User: How can an antibody grip a patch where charged groups sit right beside greasy and aromatic side chains? That is the problem at this site on a bacterial GTP cyclohydrolase.
Target: MFLIELTYIRDLAYIDSLLRAHNAFLQQHYDAGHFLFSGRKVPREGGLIVANFSSLQAAHEAIQQDPFYQYGAAEYRFIEFAPTRVHPDAQQQFEHVVNNN
Starting antibody Fv: VH: DVQLQESGPSLVKPSQTLSLTCSVTGDVKSIKAVSWIRKFPGNRLEYMGYVSKSGGTHYNPSLKSRISITRDTSKNQYYLDLNSVTTEDTATYYCANGDGDYWGQGTLVTVSA VL: DIVLTQSPATLSVTPGNSVSLSCRASQSGIALSHWYQQKSHESPRLLIKATTILASGIPSRFSGSGSGTDFTLSINSVETEDFGMYFCQQDYKNLITFGGGTKLEIK

In silico complex, binder last:
Amino acid sequence: MFLIELTYIRDLAYIDSLLRAHNAFLQQHYDAGHFLFSGRKVPREGGLIVANFSSLQAAHEAIQQDPFYQYGAAEYRFIEFAPTRVHPDAQQQFEHVVNNN
Amino acid sequence: DVQLQESGPSLVKPSQTLSLTCSVTGDVKSIKAVSWIRKFPGNRLEYMGYVSKSGGTHYNPSLKSRISITRDTSKNQYYLDLNSVTTEDTATYYCANGDGDYWGQGTLVTVSA
Amino acid sequence: DIVLTQSPATLSVTPGNSVSLSCRASQSGIALSHWYQQKSHESPRLLIKATTILASGIPSRFSGSGSGTDFTLSINSVETEDFGMYFCQQDYKNLITFGGGTKLEIK
Repeated sequence: MFLIELTYIRDLAYIDSLLRAHNAFLQQHYDAGHFLFSGRKVPREGGLIVANFSSLQAAHEAIQQDPFYQYGAAEYRFIEFAPTRVHPDAQQQFEHVVNNN
Repeated sequence: DVQLQESGPSLVKPSQTLSLTCSVTGDVKSIKAVSWIRKFPGNRLEYMGYVSKSGGTHYNPSLKSRISITRDTSKNQYYLDLNSVTTEDTATYYCANGDGDYWGQGTLVTVSA
Repeated sequence: DIVLTQSPATLSVTPGNSVSLSCRASQSGIALSHWYQQKSHESPRLLIKATTILASGIPSRFSGSGSGTDFTLSINSVETEDFGMYFCQQDYKNLITFGGGTKLEIK
């Protein structure tokens, strides 16, 4: 599992001009089962994506499809983690990524 | 508002390293990245690269073997190093913020024996 | 590399008339272009960002349009202060490139 942090390096007017294309990129990876949830930072300085990829290389390759990456609008930080716990109310949704050993 | 100003040598010999400083004043916290751009004789502009506030860099592939862009956030200074220069590196060098809203005045660097 | 071709290379205009400057990309899929003005002995000045957004402090007689490979800067009722060089820029795939420029001069 990866936490992918986006940090904007262009102004918000520039970000907004790419937002429709970025949302299409997100939807493509949600449909593929790669992205589990995502949102923007508060304050609006970037975003976070929780993603299921088989490797860091696969995560990097997917991010190259992001319009924010393609236009140099954001920087990306990747944190790999192994989920071991999930709230009981969400257990069915995440049991395929959680290791309860 | 933010102000950028280039400084460094105006004359560099072939094979040496060209080193320039971009000093940022005013609303320095609004700067998320600083870019270096050069203008050749004949009015051709070339984007050289940027460094972000976090230290992330991106370089023009044609310069990637020779270029380094760094920063010192405590001094609000951004640096360009271009190695192994030739007379073809003679240009006016600019620093600008990442959005291109603010540019330095430019500094002419001549590479000559 | 994405090559931007600006036309015409030189444009002569009488103040008060309107003009359009062309920027064409060698590759499709370019969503955004940016436009800069540079007068003699001055630094570039951002006019238009993201194809259509007027930069802060730029007069409304400037406008931008286009998509795909074709981008246009329009100046409605040119003023004497508008003469100088105009450059388009694109930043697709972090391969930032500039056009060769259009010189706007008095007729």

Expert: It has to pair the charges while covering the nonpolar surface. Numbering each chain sequentially, the heavy chain meets the target's loop residues I9, R10 and D11 and strand residue E75. The light chain also reaches R10 and D11, along with helical residues such as Y14, Q70 and Y71. All structures and outcomes here are computed, with nothing measured in a lab.

User: Heavy-chain S52 hydrogen-bonds to the target's E75. I say S52→T would impair predicted recognition. True?

Expert: Not true; predicted recognition improves, and this mutant becomes the working design. Threonine keeps the hydrogen bond and packs against target I9 and E75. Its extra methyl probably adds contact without sacrificing the hydroxyl.

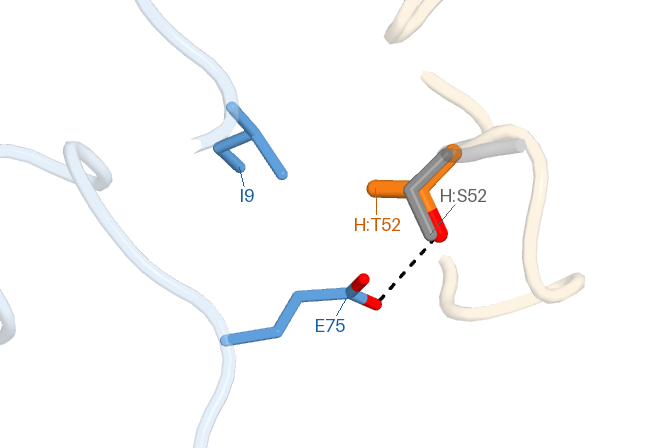
Heavy-chain S52→T beside target I9 and E75, with the old side chain gray, the new one orange and target residues blue. Dashes in these pictures mark polar contacts in a single prediction; the text follows the consensus of the predictions, so the two can differ.

User: Does heavy-chain T52→D + light-chain H34→Y + K49→R improve predicted binding, or is it a liability? T52 holds target I9 and E75, H34 rests on Y14, and K49 forms a salt bridge with D11.

Expert: It's a severe predicted liability, leaving no reliable pose. Aspartate might repel E75, but the three swaps cannot be judged separately.

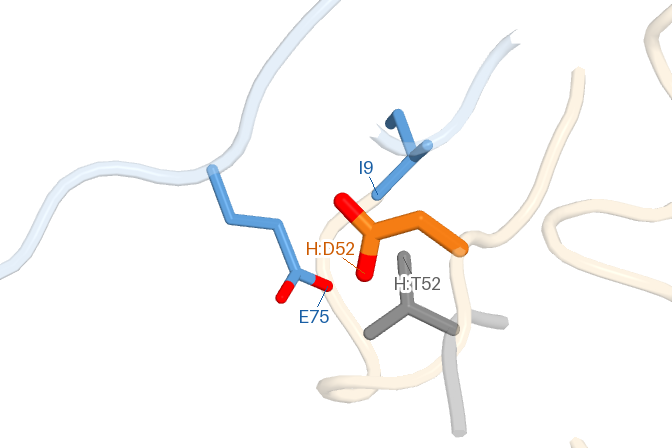
Heavy-chain T52→D with target I9 and E75.

User: Rank heavy-chain D99→Y + light-chain H34→E + K93→T against the working design. D99 pairs with target R10 and hydrogen-bonds to D11's backbone, despite D11's like charge. H34 lies against Y14, and K93 bonds backbone to backbone with Q70.

Expert: The working design is predicted to bind more strongly. Y99 still packs on R10 and D11 but loses both polar links, E34 only grazes Y14, and T93 keeps the backbone bond. New contacts from light-chain A50 to Y14 and D91 to Y71 apparently cannot compensate.

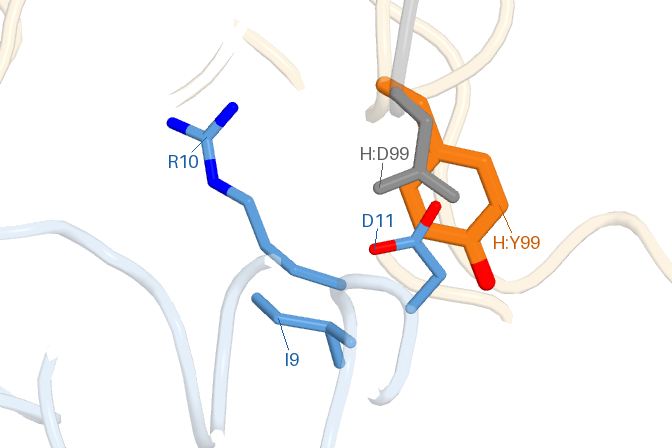
Heavy-chain D99→Y with target I9, R10 and D11.

User: Suppose heavy-chain D99→E + light-chain G29→D + L32→K were introduced. D99 grips target R10 and D11, G29 brushes Y71, and L32 nestles against Y14, L18 and Y71. What happens?

Expert: Predicted binding weakens sharply. E99 keeps the bond to D11's backbone but loses the R10 salt bridge, so charge alone seems insufficient. K32 loses Y14, which light-chain A50 now touches, and brings a charge to nonpolar surface. D29 still only brushes Y71. Either loss could contribute.

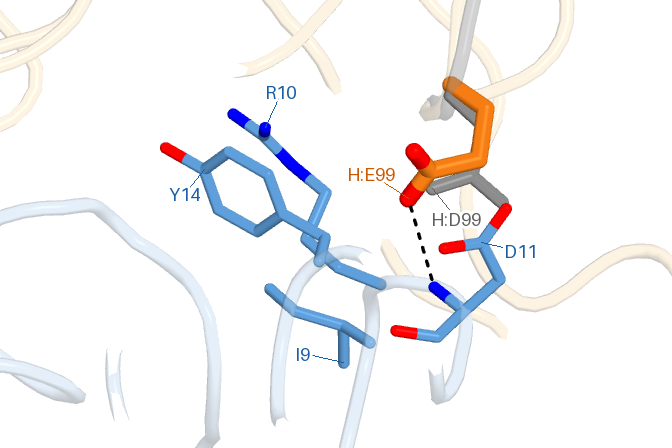
Heavy-chain D99→E with target I9, R10, D11 and Y14.

User: Heavy-chain D99→A, alone, replaces that partner of target R10 and D11. It would impair predicted recognition. True?

Expert: True; predicted recognition is badly impaired, with no dependable pose. Alanine can neither pair with R10 nor cover much surface, and those losses evidently outweigh relief from D11's like charge.

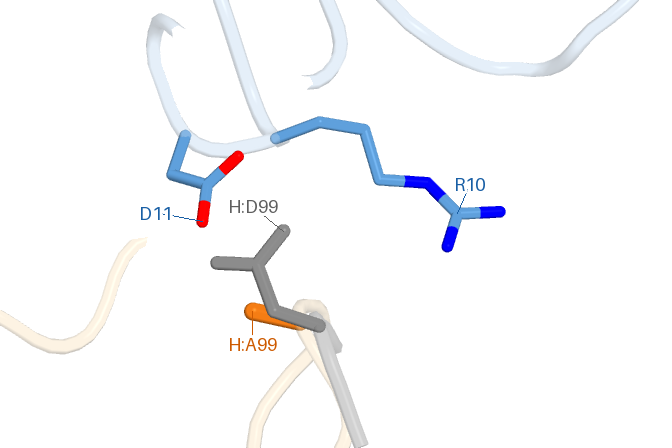
Heavy-chain D99→A with target R10 and D11.

User: Is heavy-chain Y50→H + light-chain I53→W + Y92→L a help or a liability? Y50 packs against target I9, I53 against A13, and Y92 against Q70 and Y71.

Expert: A major liability in the predictions. H50 hardly reaches I9, L92 keeps Y71 but loses Q70, and W53 still touches A13. Shrinking both tyrosines plausibly thins the packing, though no swap is isolated.

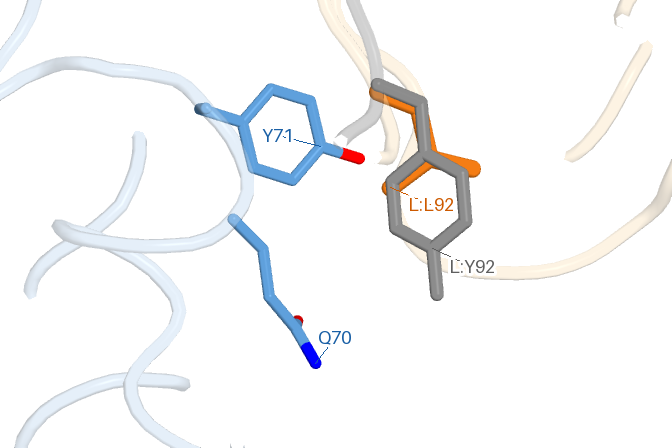
Light-chain Y92→L with target Q70 and Y71.

User: Which is predicted to bind more strongly, the working design or heavy-chain G56→R + D99→S + light-chain I53→V? G56 skims target E75, D99 engages R10 and D11, and I53 touches A13.

Expert: The working design, by a wide predicted margin. The mutant has no trustworthy pose. Given the alanine result, losing D99 may be explanation enough, so the other swaps remain unjudged.

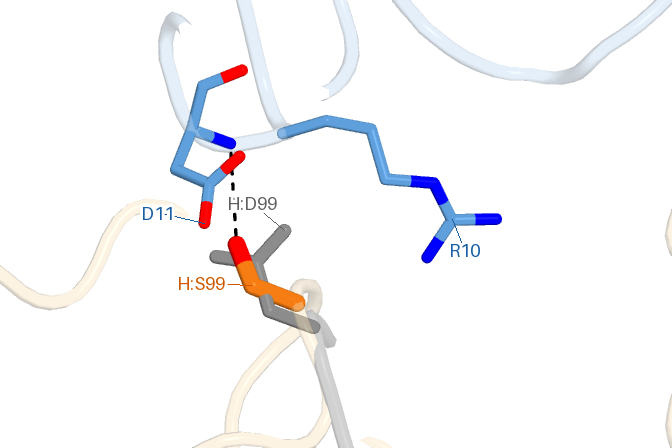
Heavy-chain D99→S with target R10 and D11.

User: Suppose heavy-chain T52, which packs on target I9 and hydrogen-bonds to E75, undergoes T52→I. What happens to predicted binding?

Expert: It would probably weaken, according to the predictions. Isoleucine packs against both residues but cannot make the hydrogen bond, and heavy-chain Y50 loses its contact with I9. The position seems to favor a small side chain bearing a hydroxyl.

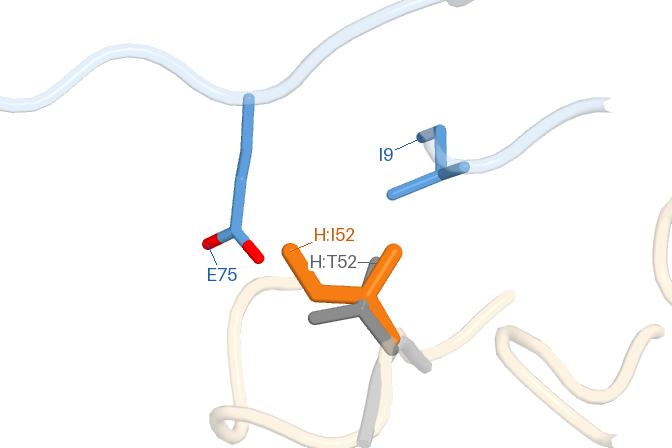
Heavy-chain T52→I with target I9 and E75.

User: Heavy-chain K32 lies against target I9. My claim is that K32→F would impair predicted recognition. True?

Expert: True; predicted recognition falls steeply, and no convincing pose emerges. The contacts don't explain why. Perhaps lysine's flexible chain fits where a rigid ring cannot.

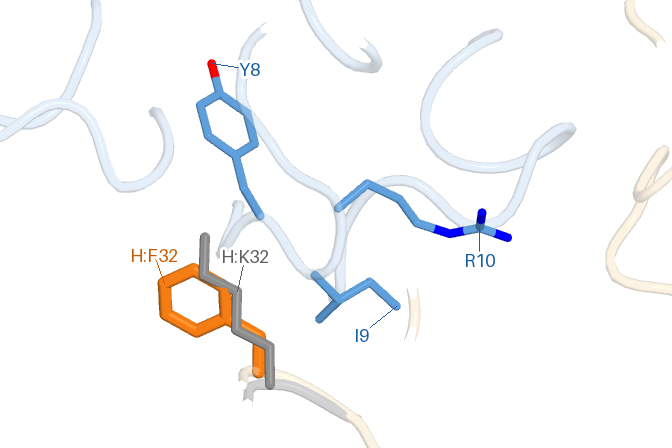
Heavy-chain K32→F with target Y8, I9 and R10.

User: Does heavy-chain T52→W + light-chain I53→Y + D91→V help or hurt? T52 contacts target I9 and E75, I53 meets A13, and D91 has a salt bridge to R10 and a hydrogen bond to Y14.

Expert: It hurts predicted binding greatly, and the pose becomes uncertain. Tryptophan removes the hydroxyl at 52 and may crowd that spot, while valine removes a charge pair. The blame cannot be divided.

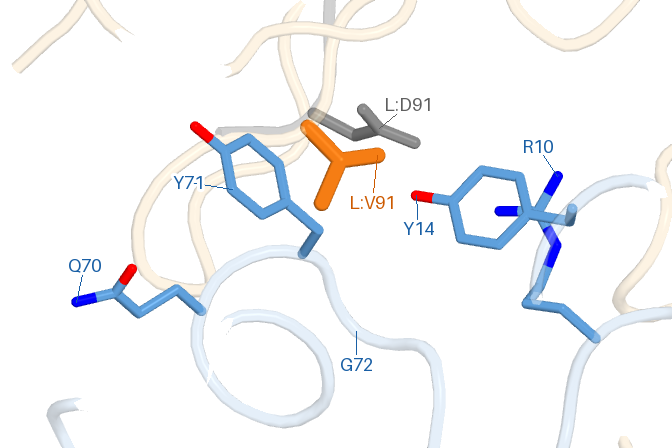
Light-chain D91→V with target R10, Y14, Q70, Y71 and G72.

User: Rank heavy-chain S54→K + light-chain H34→M + N94→R against the working design. S54 hydrogen-bonds to target E75, H34 packs on Y14, and N94 bonds to Q70 through their backbones.

Expert: The mutant is predicted to be stronger and becomes the working design. K54 hydrogen-bonds to T7 and packs on T7 and E75, despite the target's nearby K41. R94 keeps the Q70 bond, adds one to Y69's backbone and lies against both residues. M34 merely grazes R10. The longer reach at 54 and 94 may explain the shared gain.

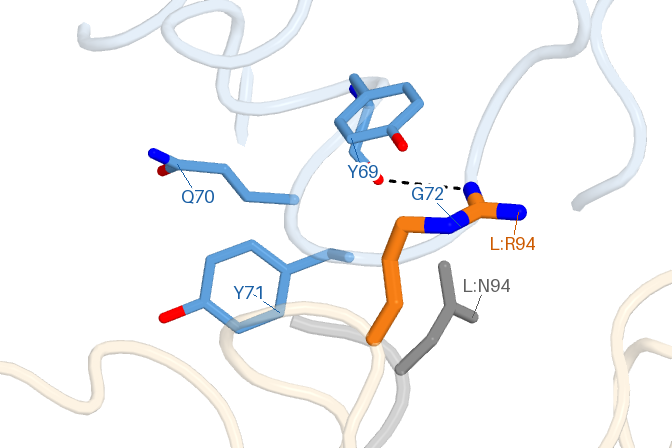
Light-chain N94→R with target Y69, Q70, Y71 and G72.

User: Suppose we introduce heavy-chain G56→N + light-chain I30→L + D91→P. G56 and I30 only skim target E75 and Y71, respectively, while D91 pairs with R10. What follows?

Expert: Predicted binding improves, so all three swaps carry forward. N56 hydrogen-bonds to E75. L30 packs on A21 and Y71 and bonds to Y71 through its backbone, as light-chain A31 stops doing so. P91 gives up the salt bridge and rests on Y71. Light-chain I53 leaves A13, and heavy-chain D101 no longer sits near D11's like charge. Together, the new contacts seem to outweigh the lost ones.

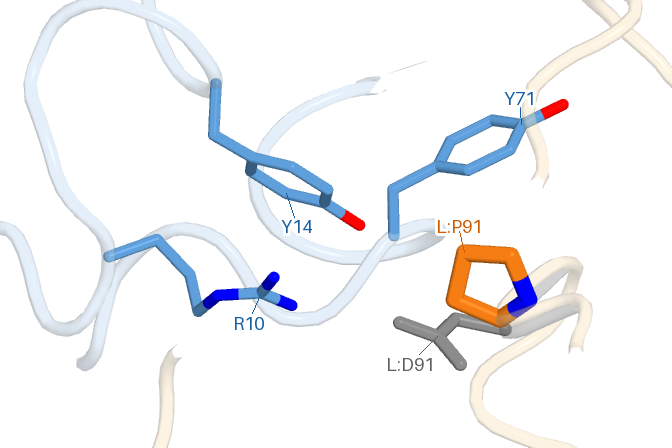
Light-chain D91→P with target R10, Y14 and Y71.

User: Heavy-chain A33 and H58 have no steady target contact, and light-chain G29 just brushes Y71. Heavy-chain A33→H + H58→Y + light-chain G29→T would impair predicted recognition. True?

Expert: True; predicted recognition suffers heavily. H33 packs on target I9 and hydrogen-bonds to its backbone, while Y58 and T29 add no firm contact. Heavy-chain K54 loses its packing on T7 and moves away from K41, and light-chain L30 loses A21, suggesting a disturbed fit.

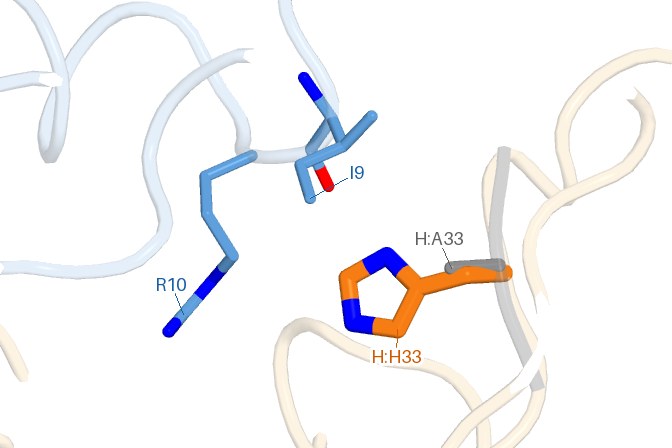
Heavy-chain A33→H with target I9 and R10.

User: Is heavy-chain A33→H + K54→S + light-chain M34→H an improvement or a liability? A33 has no steady partner, K54 contacts target T7 and E75, and M34 now grazes Y14.

Expert: A large predicted liability. H33 again engages I9, S54 bonds to E75 but gives up T7, and H34 bonds to R10 and packs on Y14. Losing T7 may matter, but these contacts don't readily explain such a drop.

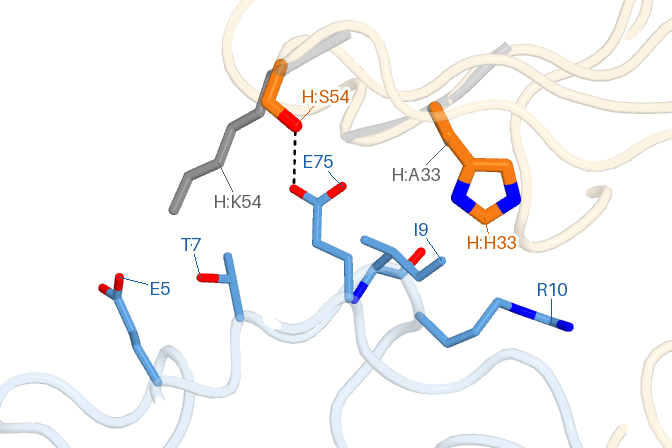
Heavy-chain K54→S + A33→H with target E5, T7, I9, R10 and E75.

User: Rank heavy-chain A33→H alone against the working design, where that alanine has no lasting target contact.

Expert: The working design is expected to bind more strongly. Histidine makes the same packing contact and backbone hydrogen bond with target I9, so its cost probably lies elsewhere, perhaps in crowding or lost hydration. The drop is smaller than in either combination, suggesting that the accompanying swaps also did harm.

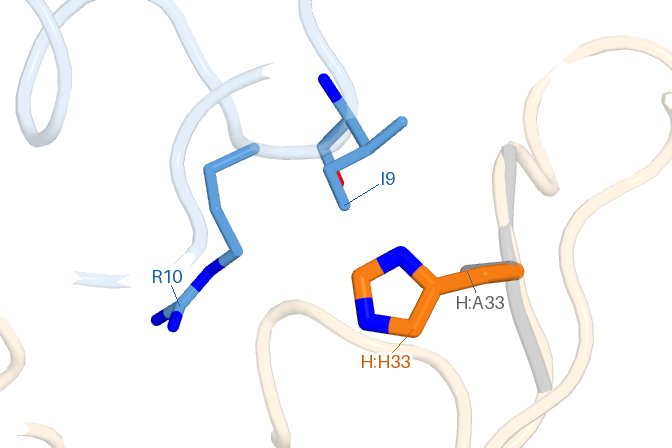
Heavy-chain A33→H alone, with target I9 and R10.

User: Suppose light-chain A50→F + Y92→W + K93→Q were introduced. A50 skims target S17, Y92 packs on Y71, and K93 shares a backbone bond with Q70. What happens?

Expert: Predicted binding weakens greatly. F50 covers A13, Y14 and S17, W92 adds Q70, and Q93 keeps its bond, packs along Q70 to G72 and bonds to G72's backbone. However, heavy-chain D99 loses the R10 salt bridge, light-chain L32 loses Y14, and light-chain R94 loses its Y69 bond. The added bulk may displace more valuable contacts.

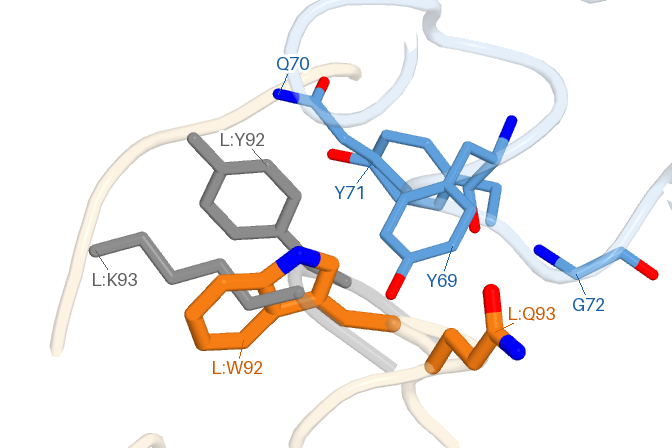
Light-chain K93→Q + Y92→W with target Y69, Q70, Y71 and G72, the old binder laid onto the new pose.

User: Which design comes out best overall?

Expert: The one carrying heavy-chain S52→T + S54→K + G56→N and light-chain I30→L + H34→M + D91→P + N94→R. Its modelled interface is confident, and its predicted binding is far better than the starting design's.
Final sequences: VH: DVQLQESGPSLVKPSQTLSLTCSVTGDVKSIKAVSWIRKFPGNRLEYMGYVTKKGNTHYNPSLKSRISITRDTSKNQYYLDLNSVTTEDTATYYCANGDGDYWGQGTLVTVSA VL: DIVLTQSPATLSVTPGNSVSLSCRASQSGLALSMWYQQKSHESPRLLIKATTILASGIPSRFSGSGSGTDFTLSINSVETEDFGMYFCQQPYKRLITFGGGTKLEIK

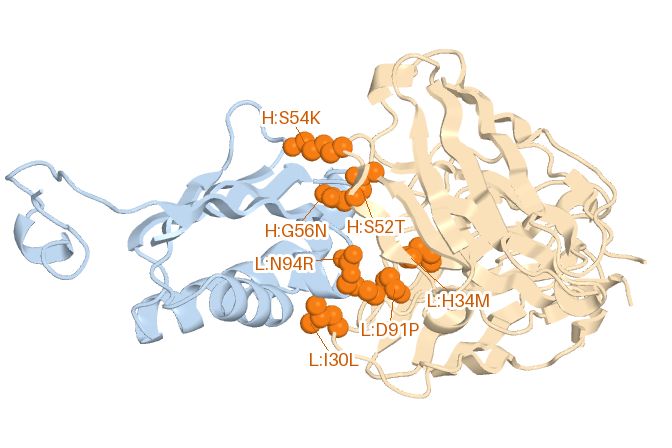
The whole final complex, with the target pale blue, the binder pale orange and side chains that differ from the start as orange spheres.

User: So what does this target want from a binder?

Expert: On the heavy chain, the predictions favor aspartate at 99 facing target R10, and a small hydroxyl-bearing side chain at 52, preferably threonine, between I9 and E75. They also favor keeping K32 against I9 and alanine at 33.

Support for the rest comes from combined swaps. Heavy-chain Y50 covers I9, K54 reaches T7, and N56 offers E75 another hydrogen bond. Light-chain L30, L32, P91 and Y92 surround target Y71 with nonpolar and aromatic surface, K49 pairs with D11, and K93 and R94 hold the backbone at Y69 and Q70.

The predictions argue against removing heavy-chain D99, dropping the hydroxyl at heavy-chain 52, putting rings at heavy-chain 32 or 33, and adding bulk that gains new contacts at the expense of established ones.